A nanobody against a Flavobacteriales sorting domain

The surface covered by this nanobody was a patch of hydrophobic strand residues, bordered by one loop bearing a glutamate and an arginine and another bearing a tyrosine. It belonged to a secretion system C-terminal sorting domain-containing protein from a Flavobacteriales bacterium. Every structure and binding effect described here came from computation, not from experiment.

The target sequence: MDSSEIDLRISPNPANDYINVEVDFKSQPSEIVLISERGYIYFKKDISSIRSSQEFTVDISTVPAGKYLVTVVNGKTYTTPQKLVVVR

The starting nanobody: DVQLVESGGGVVQPGGSLRLSCVASGYNIKIVLAGWYRQAPGKEREKVAHISRFDPPTYADSAKGRFTISRDESKNTVYLQMNSLRPEDTAAYYCRAFILPSLRYYWGQGTLVTVSS

Predicted starting complex, target first:
Amino acid sequence: MDSSEIDLRISPNPANDYINVEVDFKSQPSEIVLISERGYIYFKKDISSIRSSQEFTVDISTVPAGKYLVTVVNGKTYTTPQKLVVVR
Amino acid sequence: DVQLVESGGGVVQPGGSLRLSCVASGYNIKIVLAGWYRQAPGKEREKVAHISRFDPPTYADSAKGRFTISRDESKNTVYLQMNSLRPEDTAAYYCRAFILPSLRYYWGQGTLVTVSS
């Protein structure tokens, strides 16, 4: 099977106002999303301008404290969701 | 194109058991969150059970101790094991799942459960 999966690494966890993200992309464009355990998307950001393997910072200061799944998607592919705990 | 298909409904006597299945089909998809809902005639649809990736599954009070939600990641399938069924469990049962990469909830078409003597 052609691998459309993208690896995703996040720190810190727990996080407060930001996360550092490293994603190994295979296709474009991409969005990073934070999904609550109820399926509500508190945060979406277009990351299509970010180069593969480049670490970048995402400002999550508007995201309520709680538990989230973090994934990168591009319509046809997705990274394995990573658990993130946001603390306030 | 993503579809959720429920199966396993039927007619059962009080005290009986049924196992419902909800299979998600589509190219390169993953169920992230899922739940089972039910709607009896003339009633509003109500949540019965929910499974996430963080906490243990949760259940409506009417289902606790009798129903168990589970999933099989390799089959993109969610289950509802229903034991000690009662006439008031009679309803159409619906699967609802949040799917990647579409970032949407989908509903199944429903499967009918009838509990009568």

Residues were numbered sequentially along each chain, not by an antibody scheme. Each step made one edit to the nanobody and was compared with the best design so far.

We began in CDR1 with I29L, where the isoleucine only grazed target Y78. The edit was predicted to be neutral. Leucine stayed just as marginal, and the starting design was kept.

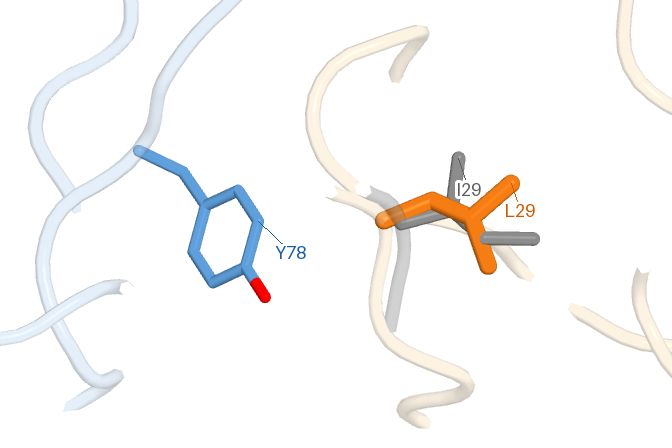
I29L near target Y78, with the old side chain gray, the new one orange and target residues blue. The close-ups each come from a single predicted structure, whose polar contacts are dashed; the text follows the consensus of the predictions, so the two can differ.

Next came F54W in CDR2. The phenylalanine lay against target K67, Y68, L69 and K83. Predicted affinity hardly moved. Tryptophan kept those contacts, reached target L84 and V85, and hydrogen-bonded to the Y68 backbone. There was apparently room for a larger ring but no reward for it, so phenylalanine stayed.

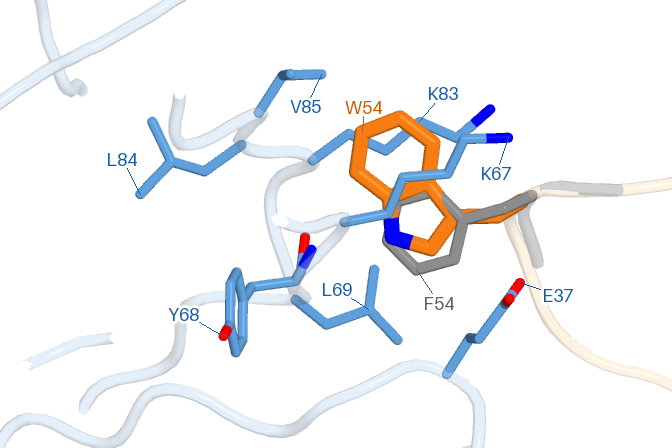
F54W with target K67, Y68, L69, K83, L84 and V85.

Y27W replaced a CDR1 tyrosine that brushed target M1. This variant was predicted to bind about as well. Tryptophan found no lasting contact, suggesting a peripheral position, and was not kept.

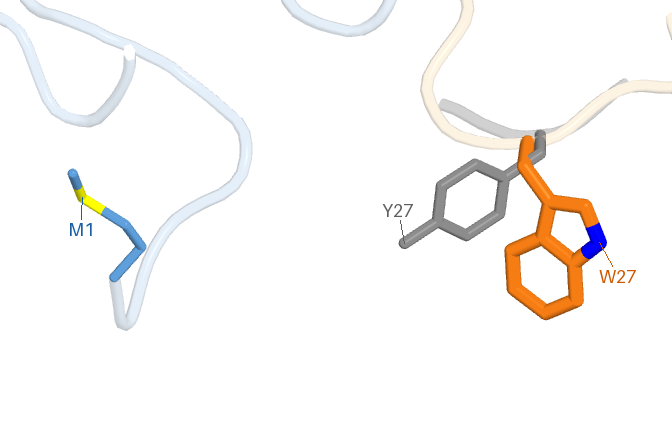
Y27W and target M1.

F54R returned to the ring resting on target K67, Y68, L69 and K83. The edit was computed to be strongly unfavorable, and no reliable binding arrangement emerged. Arginine probably gave up aromatic packing while placing a positive charge between two target lysines.

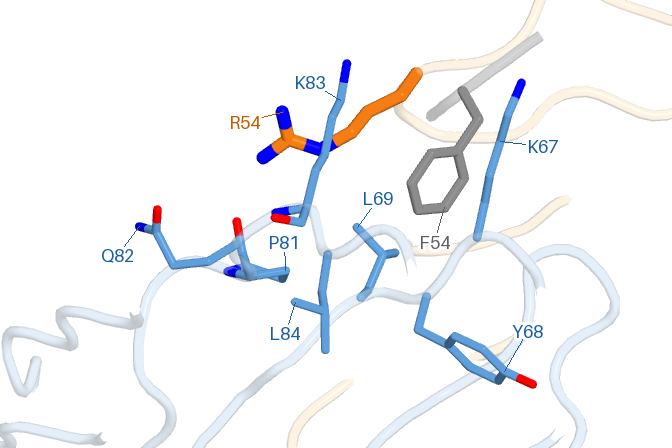
F54R, overlaid on the earlier design's pose, with target K67, Y68, L69 and K83.

In CDR3, L100W changed a leucine nestled among target T71, Y78 and P81. Predicted affinity fell sharply. The nanobody could no longer be placed with confidence, perhaps because the indole was too bulky for that space.

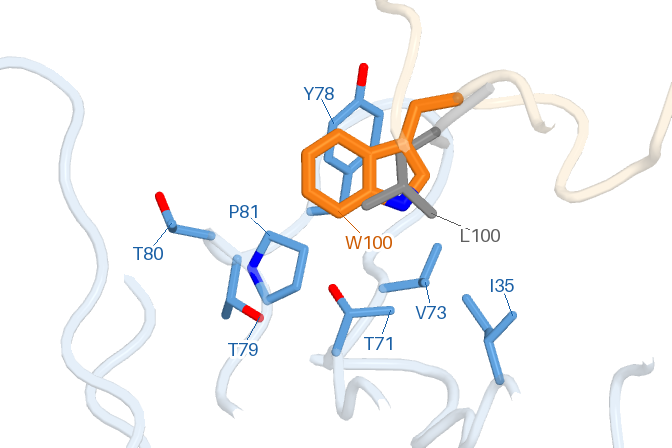
L100W with target T71, Y78 and P81.

L33E altered a CDR1 leucine that leaned on target E37 and R38. It was predicted to be deleterious. Glutamate made only glancing contact with target R38 and G39. The nanobody also lost the hydrogen bonds from its N28 and H50 to the target backbone, and the contact of its L103 with target V73. Leucine had probably covered the nonpolar stems of the two charged residues, a job poorly suited to a carboxylate.

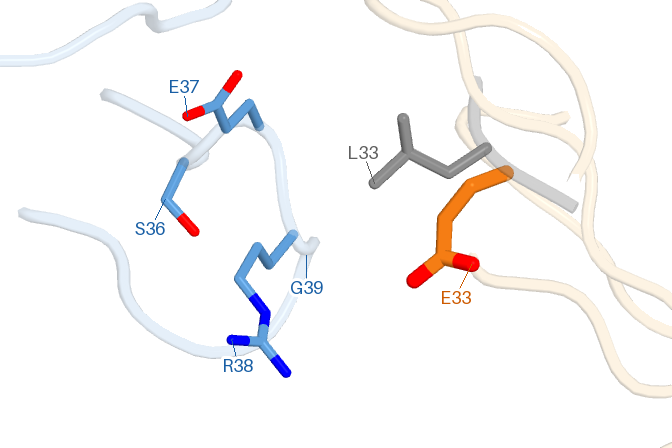
L33E beside target S36, E37, R38 and G39.

K30R exchanged a CDR1 lysine lying on target Y78. Predicted binding was essentially unchanged. Arginine lay on the same ring, so either long side chain seemed adequate, and lysine remained.

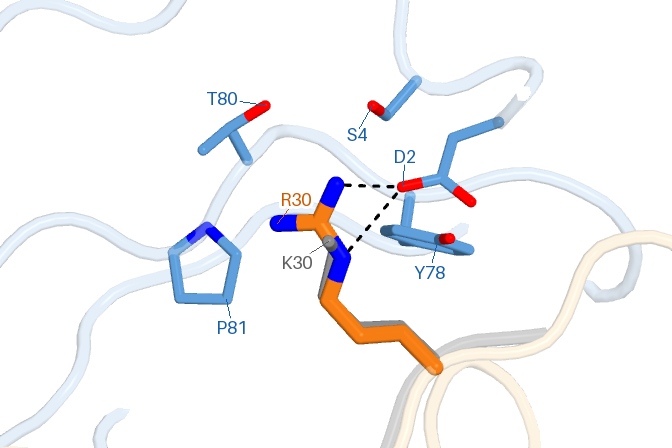
K30R with target Y78, T80 and P81.

F98Y added a hydroxyl to a CDR3 ring that covered target I35 and I41. The result was computed to be neutral. Tyrosine held I35 and traded I41 for target G39, while nanobody S52 gained a hydrogen bond to target E37. These shifts brought no clear benefit, and the edit was left behind.

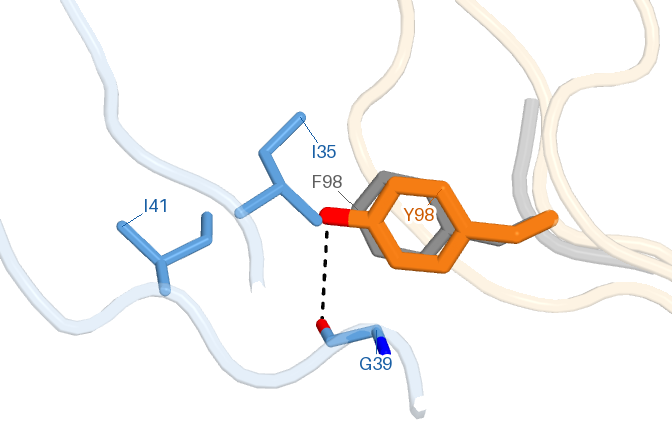
F98Y with target I35, G39 and I41.

N28G removed the CDR1 side chain that hydrogen-bonded to the backbone of target K76. Predicted affinity held steady. Glycine merely skimmed target K76 and Y78, which suggested that the bond was dispensable. The starting design was still the best design so far.

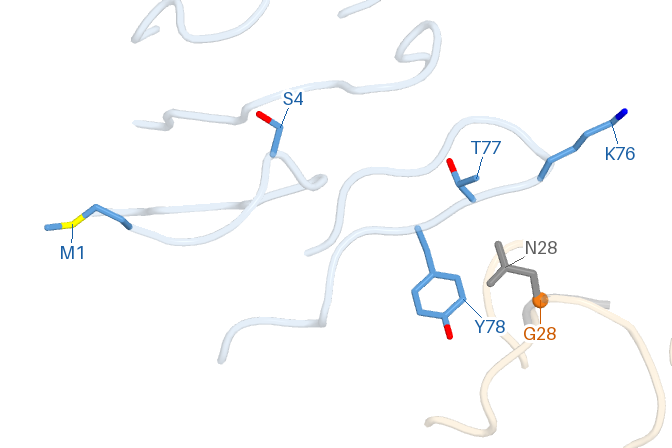
N28G near target K76, T77 and Y78.

S52G trimmed a CDR2 serine that scarcely met target E37. The edit was predicted to be beneficial. Glycine itself made little contact, but the backbones of nanobody R53, F54 and D55 now all hydrogen-bonded to E37. Removing the side chain probably gave the loop the room or freedom to cradle the carboxylate with its amide groups. This became the best design so far.

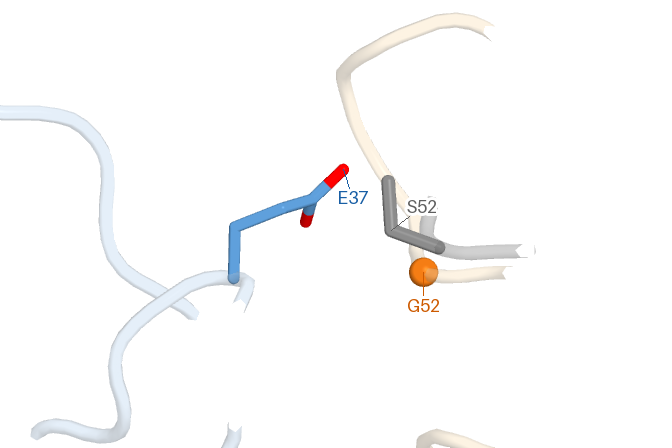
S52G and target E37.

On that background, L33R replaced the leucine resting on target E37. The variant was a poorer predicted binder. Arginine hydrogen-bonded to the backbone of target S36 and E37 and lay along R38 and G39. However, nanobody H50 lost its bond to the E37 backbone, and nanobody L100 left target P81. As with glutamate, a charged group here seemed to unsettle other contacts.

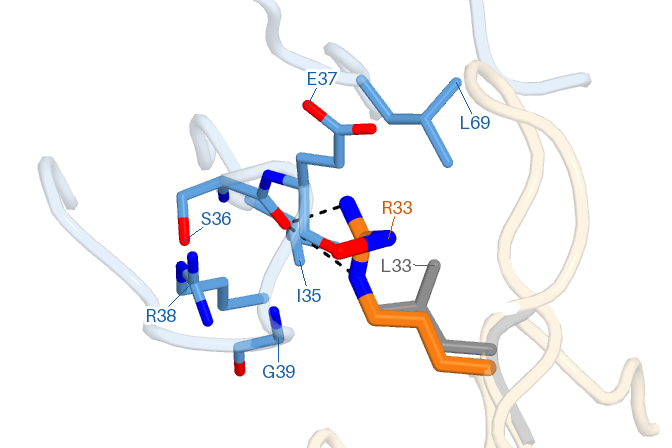
L33R with target S36, E37, R38 and G39.

T58L changed a CDR2 threonine at the fringe of target R38. It was predicted to bind neither better nor worse. Leucine made firmer contact with R38, and nanobody K47 no longer sat near that like charge, while nanobody P101 lost touch with target G75. With no net gain, threonine stayed.

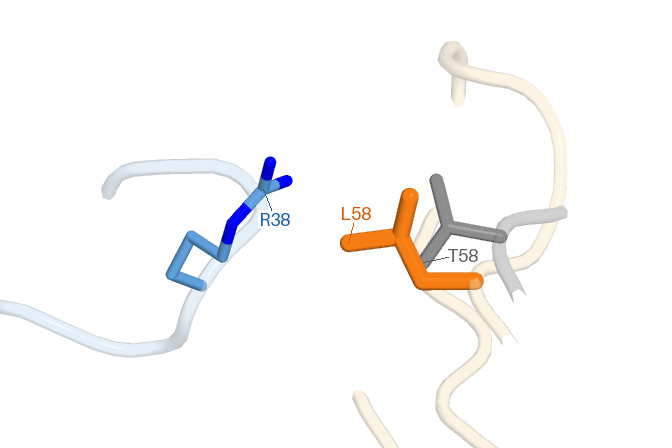
T58L and target R38.

P101Q replaced a CDR3 proline that fitted against target V73, G75, K76, T77 and Y78. The edit was predicted to be highly deleterious. Glutamine retained only Y78, through packing and a hydrogen bond. Proline's compact ring had probably both matched the target loop and held CDR3 in shape.

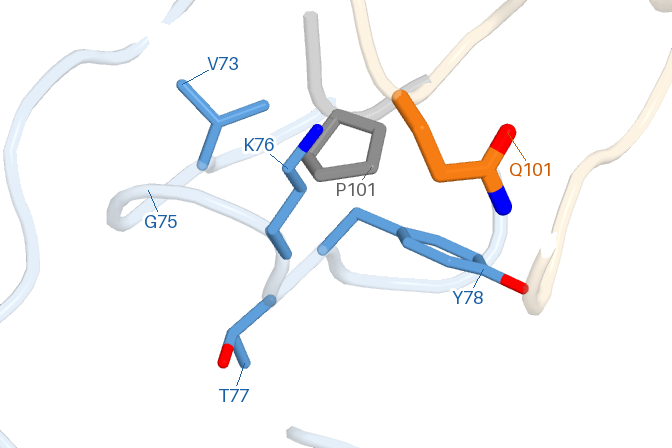
P101Q with target V73, G75, K76, T77 and Y78.

L100Y revisited the leucine among target T71, Y78 and P81. This design was predicted to bind far worse. Tyrosine touched the same residues, but nanobody Y105 lost its hydrogen bond to the backbone of target R38. The contacts alone did not explain so large a drop. Taken with tryptophan, the result suggested that an aromatic ring fitted this site badly.

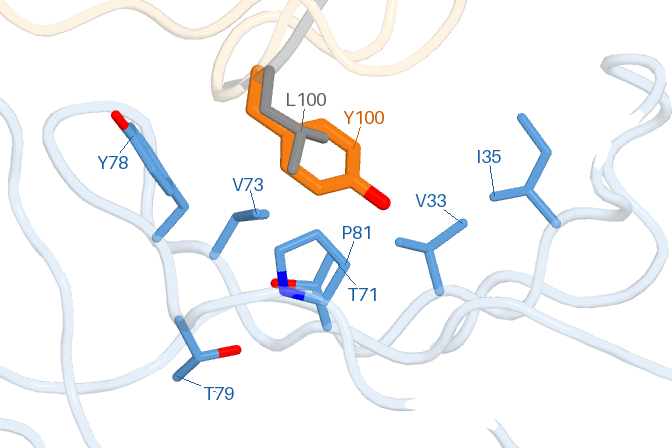
L100Y with target T71, Y78 and P81.

R53Y changed a CDR2 arginine that rested on target L69 and bonded through its backbone to target E37. Predicted affinity rose. Tyrosine preserved both interactions and extended to target P81, while nanobody F54 picked up target Q82. A broad ring probably covered the hydrophobic surface better than a flexible, charged chain. The design with S52G and R53Y became the best design so far.

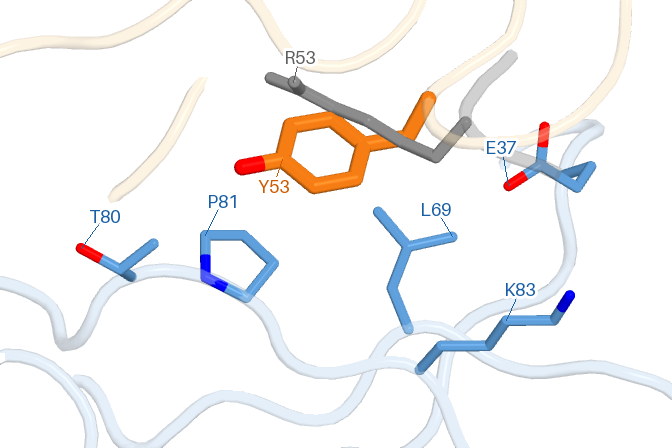
R53Y with target E37, L69 and P81.

Y53Q then replaced that tyrosine, with its contacts to target E37, L69 and P81. The edit was computed to be unfavorable. Glutamine kept the backbone bond and L69 but did not reach P81, and nanobody D55 stopped packing against target E37. This supported the inference that the ring's coverage mattered, and tyrosine was retained.

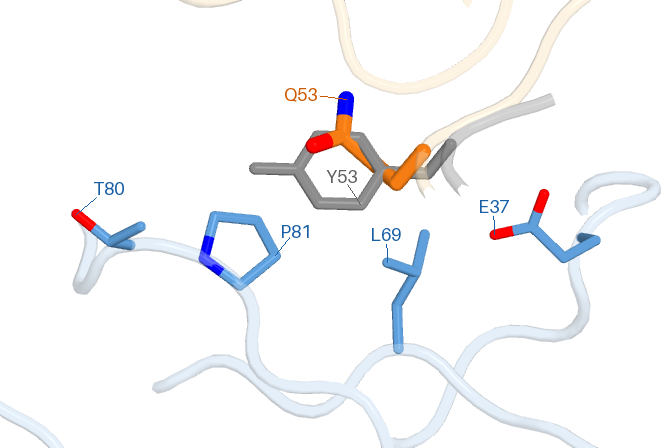
Y53Q with target E37, L69 and P81.

L33R was now tried alongside S52G and R53Y, where the leucine touched target E37 and R38. Predicted affinity fell. Arginine bonded to the backbone of target S36, but nanobody D55 lost its backbone bond to target E37, and nanobody L100 again left target P81. On both backgrounds, arginine's new bonds apparently failed to repay the disruption.

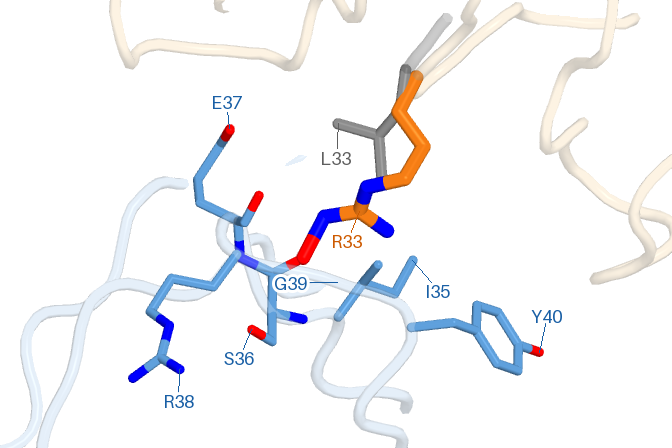
L33R with target S36, E37 and R38.

V32L lengthened a CDR1 valine that only just reached target L69 and P81. The variant was a better predicted binder. Leucine packed against both, probably filling a gap on the same patch that nanobody Y53 covered, and the edit was kept.

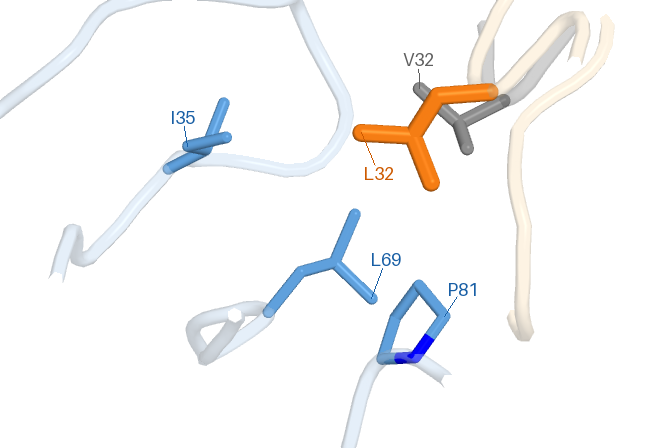
V32L with target I35, L69 and P81.

The best design overall carried V32L, S52G and R53Y. It was predicted to bind far better than the starting nanobody, with a confidently modelled interface.

Its sequence: DVQLVESGGGVVQPGGSLRLSCVASGYNIKILLAGWYRQAPGKEREKVAHIGYFDPPTYADSAKGRFTISRDESKNTVYLQMNSLRPEDTAAYYCRAFILPSLRYYWGQGTLVTVSS

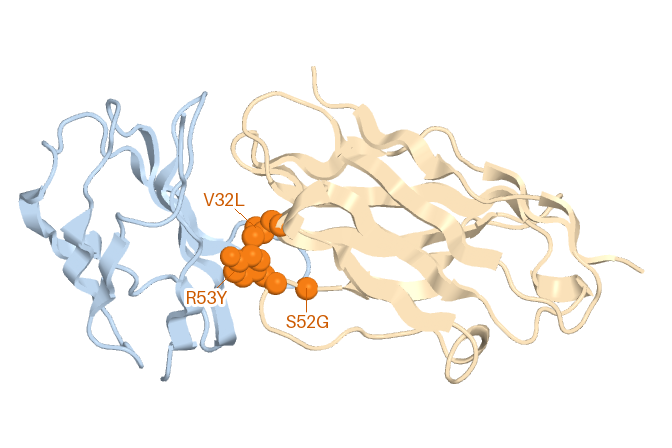
The final complex, with the target pale blue, the nanobody pale orange and the side chains that differ from the start as orange spheres.

What did this target want from a binder? The predictions favored hydrophobic cover over target L69 and P81, supplied by leucine at nanobody position 32, tyrosine at 53 and an aromatic ring at 54. They favored glycine at nanobody position 52, with the following backbone gripping target E37, and leucine at 33 against target E37 and R38. In CDR3, they favored leucine at 100 and proline at 101 beside target Y78, while either phenylalanine or tyrosine at 98 could cover target I35.

The predictions argued against a charge at nanobody position 33, arginine at 54, large aromatic rings at 100, and glutamine at 53 or 101. The edits tried at 27 through 30 and at 58 made little difference. Extra side-chain hydrogen bonds were no guarantee of better predicted binding, whereas close nonpolar fit and backbone bonds to target E37 accompanied the gains.